Designing a minibinder against a mosquito C-type lectin

The starting design was a helical minibinder of 85 residues, set against a galactose-specific C-type lectin from the Culex pipiens complex. All structures and binding effects described here were predicted by a model, and none is an experimental finding.

Target sequence: MTQTWQNSRESQNANWFKAVEHCHSLGMQLVTIESKAKNDEVATFINTTESYNKYNYWIGGSDLAQKFSFKWLATGKPFEYTNWSANEPNNANNNEDCVHIVHQPQLRQFWTWNDHRCSKELDFLCENIASPVSGDSSEIKFFK

Starting binder: QSDGGGGSEEREERNYEILQRTIKKIQEIFRRNDKRALAALKEEFKDFNLEVLELILIWLEFKDQEQYDVLVEVVKKLIEEKRAQ

The binder's helix 1 lay along the target's loops, with E13 and Y16 at target R108, Q20 and K24 at target N87, and Q27 at target N90. In helix 3, I58 and W59 rested against target L107, F62 covered a surface including target H100, V102 and N114, and K63 formed salt bridges with target E88 and E96. Just beyond, binder D64 paired with target R117 and K120, while Q65 and Q67 hydrogen-bonded to target E96 and N93, respectively.

Each round applied swaps to the baseline, the best binder up to that point.

1. W59Y, in helix 3, was predicted to come out level with the baseline and was not kept. Tyrosine lay against target L107 as tryptophan had, so the smaller aromatic ring seemed sufficient. New contacts from binder Q27 to the target N87 backbone and from binder L55 to target Q106 brought no clear gain.

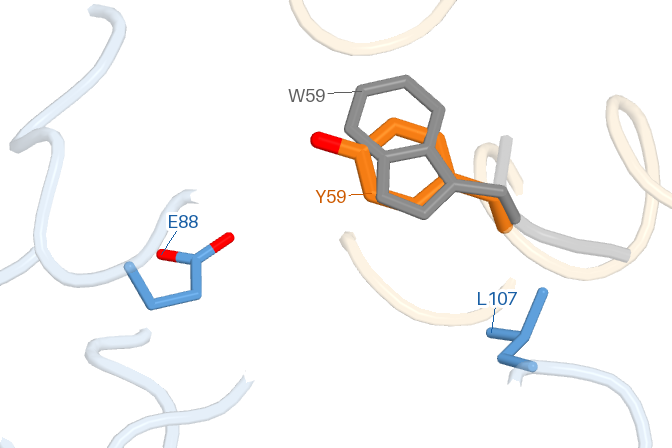
W59Y near target E88 and L107, with the old side chain in gray, the new one in orange and target residues in blue. Each close-up shows one of several predicted models, with close polar atoms joined by dashes; a bond that most other predictions lack is treated as absent in the text.

2. The Q20L/D64Q form gripped the target less tightly in the model and was dropped. In helix 1, leucine gave up the hydrogen bond to target N87. In the loop, neutral glutamine replaced the salt bridges to target R117 and K120 with hydrogen bonds. Lost charge pairing was a plausible cause, although the swaps were not separated here.

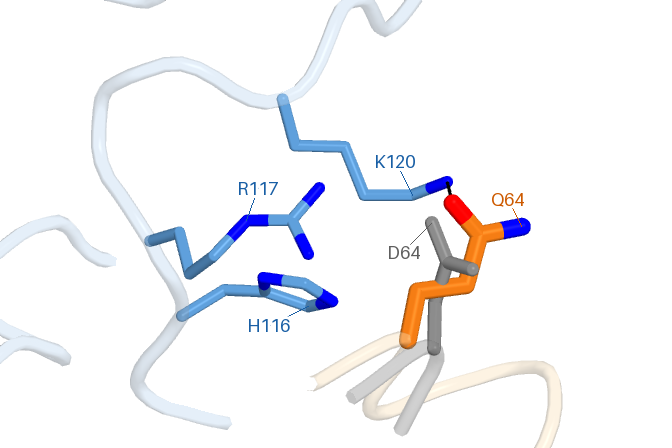
D64Q with target H116, R117 and K120.

3. With F62L, in helix 3, the binder was predicted to bind more tightly, and this became the baseline. Phenylalanine had touched target H100, V102, L107, Q109 and N114. Leucine kept only V102, but its backbone hydrogen-bonded to target H116, while binder L55 and I58 gained contact with target Q106 and Q104, respectively. Perhaps removing the bulky ring let the helix settle better.

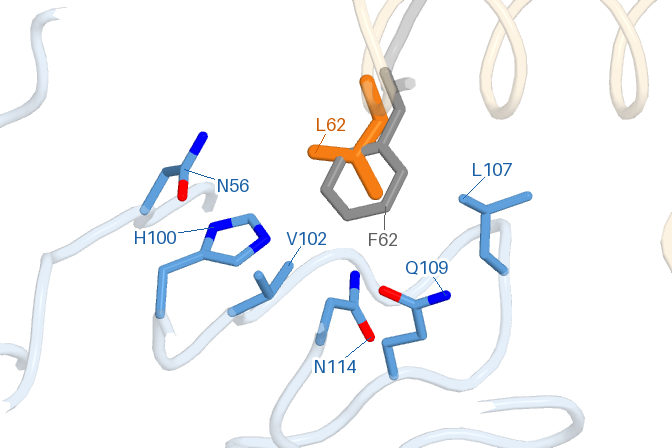
F62L among target H100, V102, L107, Q109 and N114.

4. Given Y16L, in helix 1, the model expected diminished binding, so tyrosine stayed. Both side chains touched target R108, and the contacts alone did not explain the loss. A flat aromatic ring can stack against arginine's charged group in a way that leucine cannot, which may have mattered.

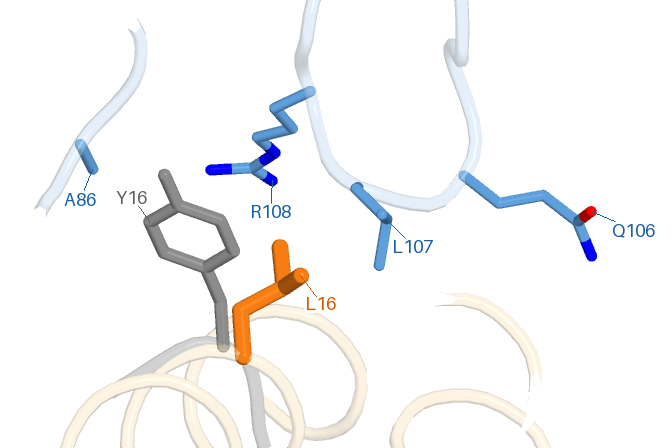
Y16L near target Q106, L107 and R108.

5. With E12D/Q67H in place, predicted binding was about the same, and neither swap was kept. Position 12, in helix 1, only grazed target R108 with either acid. Histidine at 67, in helix 4, turned a marginal contact with target N93 into packing and a hydrogen bond, without evident benefit to the pair.

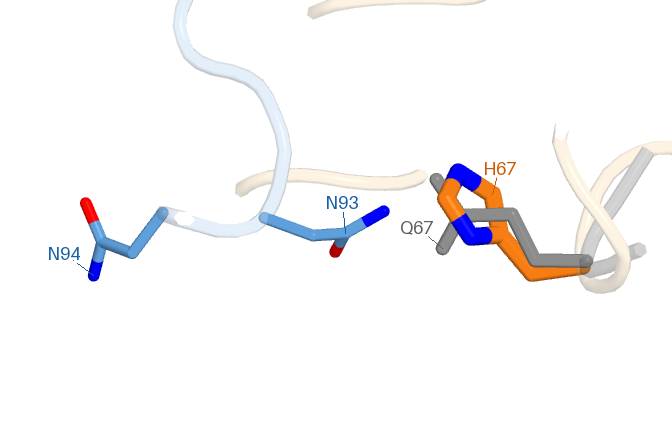
Q67H beside target N93 and N94.

6. K63L, at the end of helix 3, gave a much worse binder by prediction and was discarded. Lysine had formed salt bridges with target E88 and E96 and hydrogen-bonded to the target D115 backbone. Leucine offered only a backbone hydrogen bond to target H116. This acidic patch apparently needed a positive partner, which a hydrocarbon side chain could not supply.

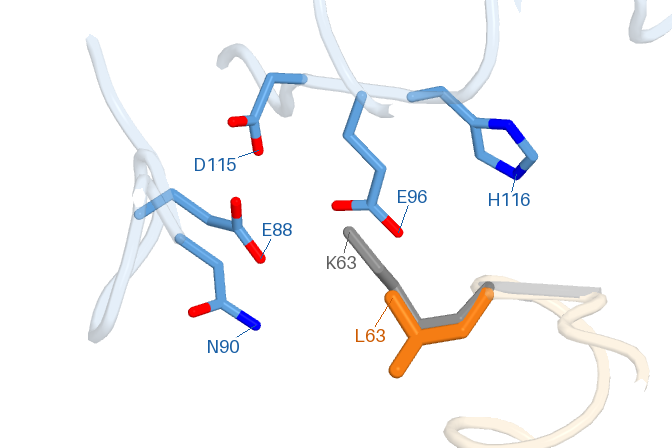
K63L facing target E88, E96, D115 and H116.

7. W59Y, now tested alongside L62, again came out level with the baseline in the model and was set aside. Either ring rested on target L107, reinforcing the lesson of round 1.

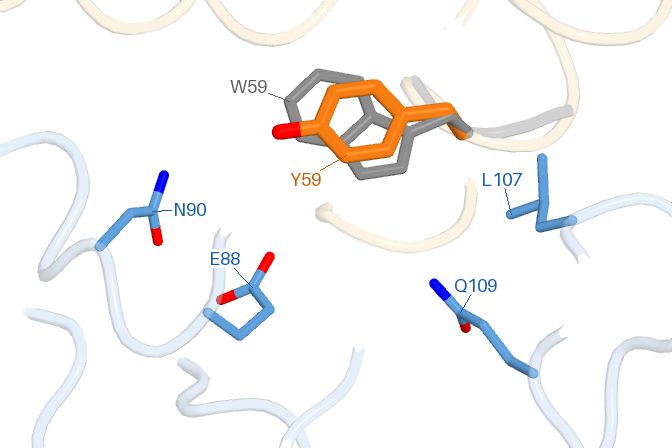
W59Y near target L107 and Q109.

8. The Q27N/W59P form was predicted to grip far less tightly and was rejected. Binder Q27 had touched target N90, and W59 target L107, but the variant could not be placed reliably on the target, so its contacts were unknown. Proline lacks a backbone amide hydrogen and may have disrupted helix 3, though neither swap was tested alone.

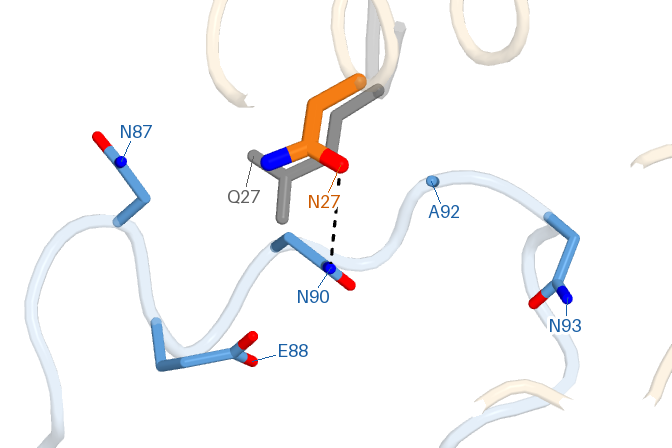
Q27N near target N87, N90 and A92.

9. With Q20A, the modelled binder appeared to bind just as tightly, and the baseline stood. Alanine lost the hydrogen bond to target N87 and scarcely reached it. Elsewhere on helix 1, E12 gained a salt bridge to target R108 and Y16 engaged target Q106. The lost bond was either minor or compensated.

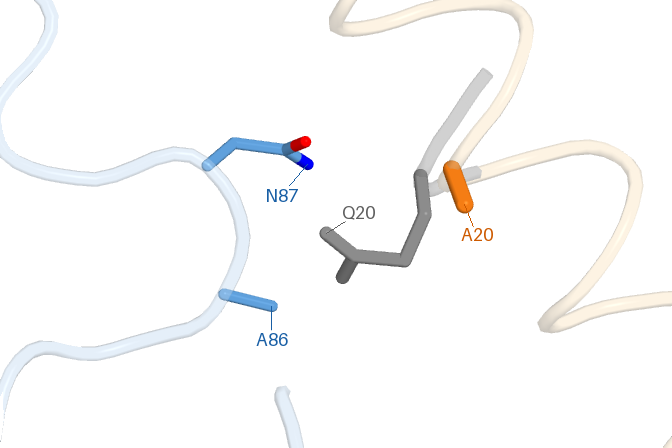
Q20A beside target A86 and N87.

10. Given L55R/Q67E, the model expected improved binding, and both swaps entered the baseline. In helix 3, arginine kept leucine's packing against target Q106 and added a hydrogen bond to its backbone, despite approaching the similarly charged target R108. Glutamate at 67 hydrogen-bonded to target N93, which glutamine had only brushed, and binder E12 paired with target R108. Any of these might have contributed.

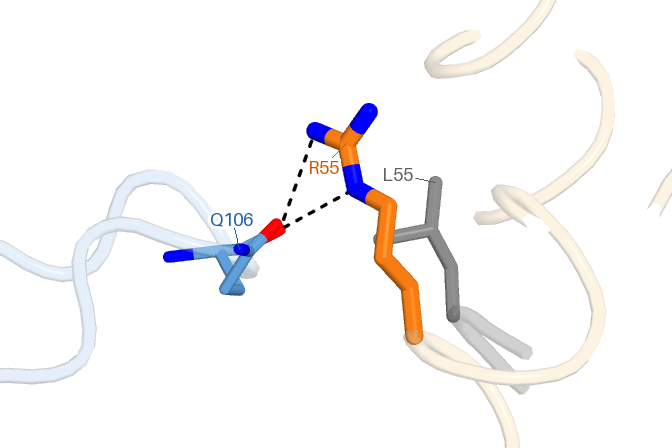
L55R with target Q106.

11. With L19Y in helix 1, the binder was predicted to bind about the same, so the swap was left out. Leucine had skimmed target Q106 and L107, whereas tyrosine packed against L107. The backbone hydrogen bond from binder L62 to target H116 disappeared, possibly offsetting the added packing.

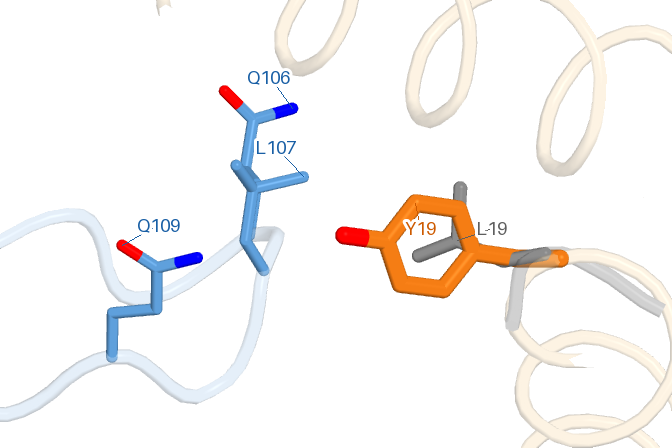
L19Y near target Q106, L107 and Q109.

12. Q27D, in helix 1, was a neutral change by prediction and was not adopted. Aspartate preserved the contact with target N90 and added a hydrogen bond, while binder R55 no longer sat close to target R108. Both looked favorable, yet produced no clear gain.

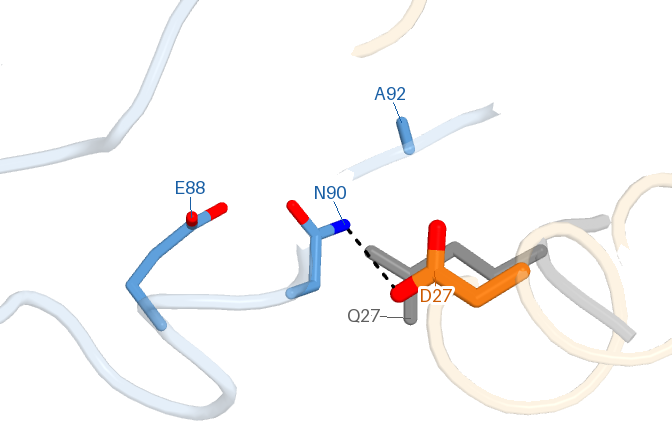
Q27D near target E88, N90 and A92.

13. Q20L, tested alone, was expected to come out level with the baseline and was not kept. Leucine hydrogen-bonded to target N87 through its backbone, and binder K24 lost contact with that residue. This tolerance pointed to D64Q as the likelier cause of the loss in round 2, although the baseline had since changed.

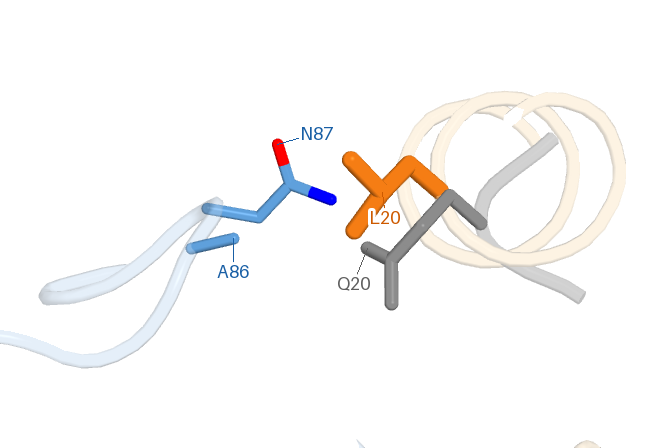
Q20L beside target A86 and N87.

14. The Y16F form gripped just as tightly in the model, leaving the baseline unchanged. Phenylalanine stayed against target R108 and also reached target L107. Read alongside Y16L, this suggested that the aromatic ring mattered and the hydroxyl was dispensable.

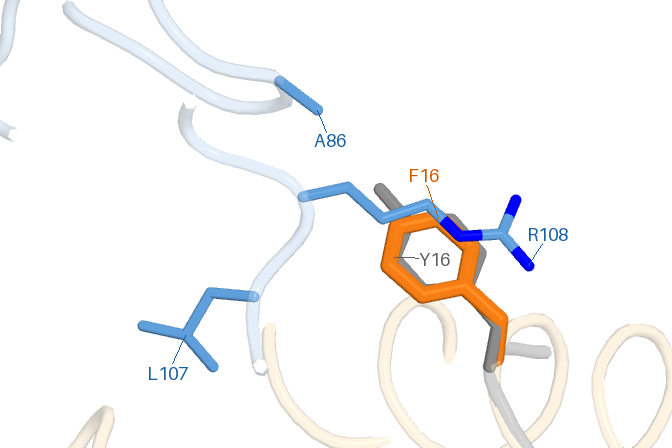
Y16F with target L107 and R108.

15. With L62N, the binder was predicted to bind less tightly, and leucine was retained. Asparagine lost the packing against target V102 and the backbone hydrogen bond to target H116, making only glancing contacts. A polar amide is costly to strip of water without good partners, which may explain its poor fit here.

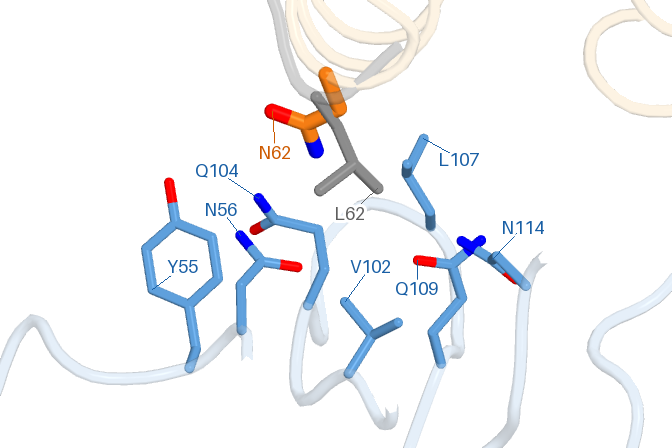
L62N among target V102, Q104, L107 and N114.

16. Given E67R, the model expected essentially unaltered binding, and glutamate stayed. Arginine also hydrogen-bonded to target N93, whose neutral amide can both donate and accept. Tolerance of this reversal suggested that negative charge at 67 had not driven the gain in round 10.

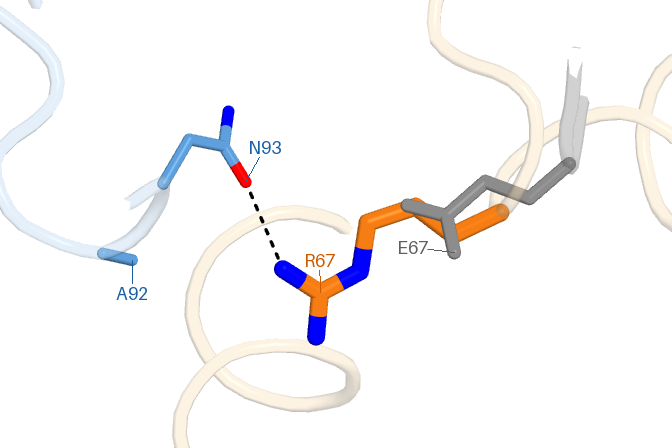
E67R beside target A92 and N93.

17. With Q27V/R55Q in place, predicted binding was far worse, and both swaps were discarded. Valine had no lasting contact with the target, and glutamine touched target Q106 without arginine's hydrogen bond to its backbone. The binder shifted, bringing its I58 and L62 against target Y55, while its E12 lost target R108 and its Q20 and K24 lost target N87. The swaps may have loosened both helices, but their shares were unknown.

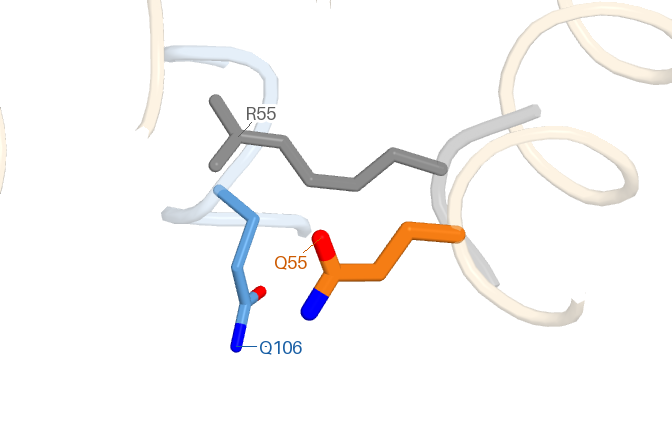
R55Q with target Q106, the old binder superimposed on the new pose.

18. L62A was predicted to be a neutral change and was not carried forward. Alanine lost contact with target V102 but kept the backbone hydrogen bond to target H116. Since leucine and alanine had fared better than phenylalanine or asparagine, the position seemed to favor a modest, nonpolar side chain more than extensive packing.

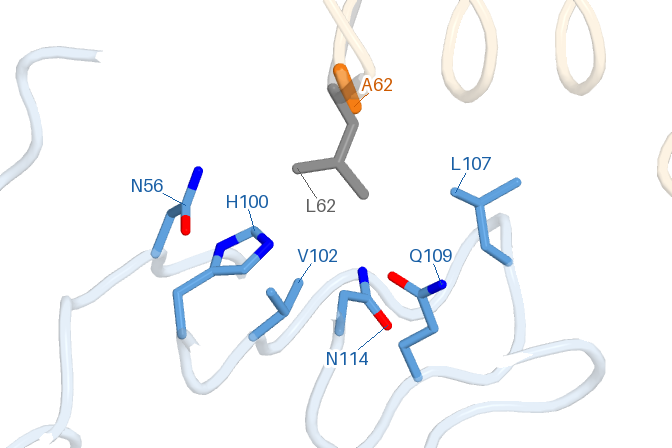
L62A near target H100, V102 and L107.

19. K24P/D47G was expected to come out level with the baseline, which was retained. Proline in helix 1 touched target N87 as lysine had, and position 47, in helix 2, had no sustained target contact with either residue. Proline and glycine often destabilize helices, so this result was no assurance about folding.

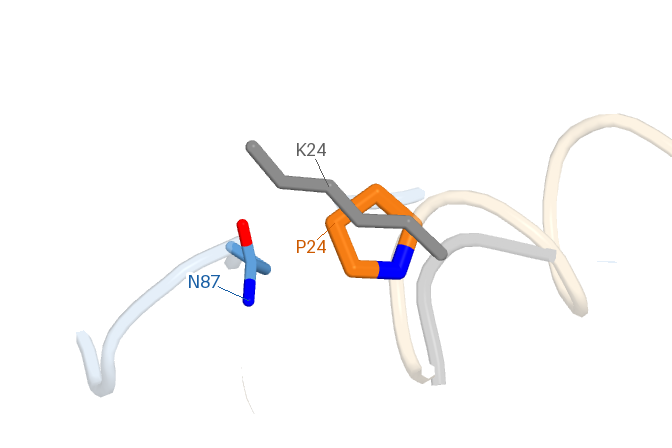
K24P beside target N87.

The best design overall was the baseline from round 10, carrying L55R/F62L/Q67E. It was predicted to bind better than the starting design, with a confidently modelled interface.

Final binder: QSDGGGGSEEREERNYEILQRTIKKIQEIFRRNDKRALAALKEEFKDFNLEVLERILIWLELKDQEEYDVLVEVVKKLIEEKRAQ

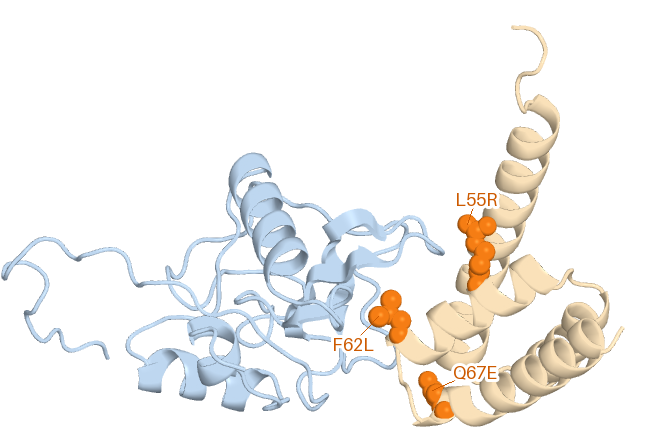
The final complex, with the target in pale blue, the binder in pale orange and the side chains changed from the start as orange spheres.

For this target, the predictions favored an interface built around helix 3 and the loop after it. The clearest requirement was a positive side chain at binder position 63, where lysine met target E88 and E96. Position 62 suited leucine or alanine, with its backbone bonded to target H116. Position 16 favored an aromatic ring against target R108, and either tryptophan or tyrosine served at 59 against target L107. An acid at 64 facing target R117 and K120, and arginine at 55 reaching the target Q106 backbone, also looked worth keeping, though that evidence came from paired swaps.

Binder position 20 was permissive, 67 accepted polar side chains of either charge, and extra contacts at 19 or 27 brought no clear benefit. The predictions argued against leucine at 16 or 63, phenylalanine or asparagine at 62, and the combinations Q20L/D64Q, Q27N/W59P and Q27V/R55Q.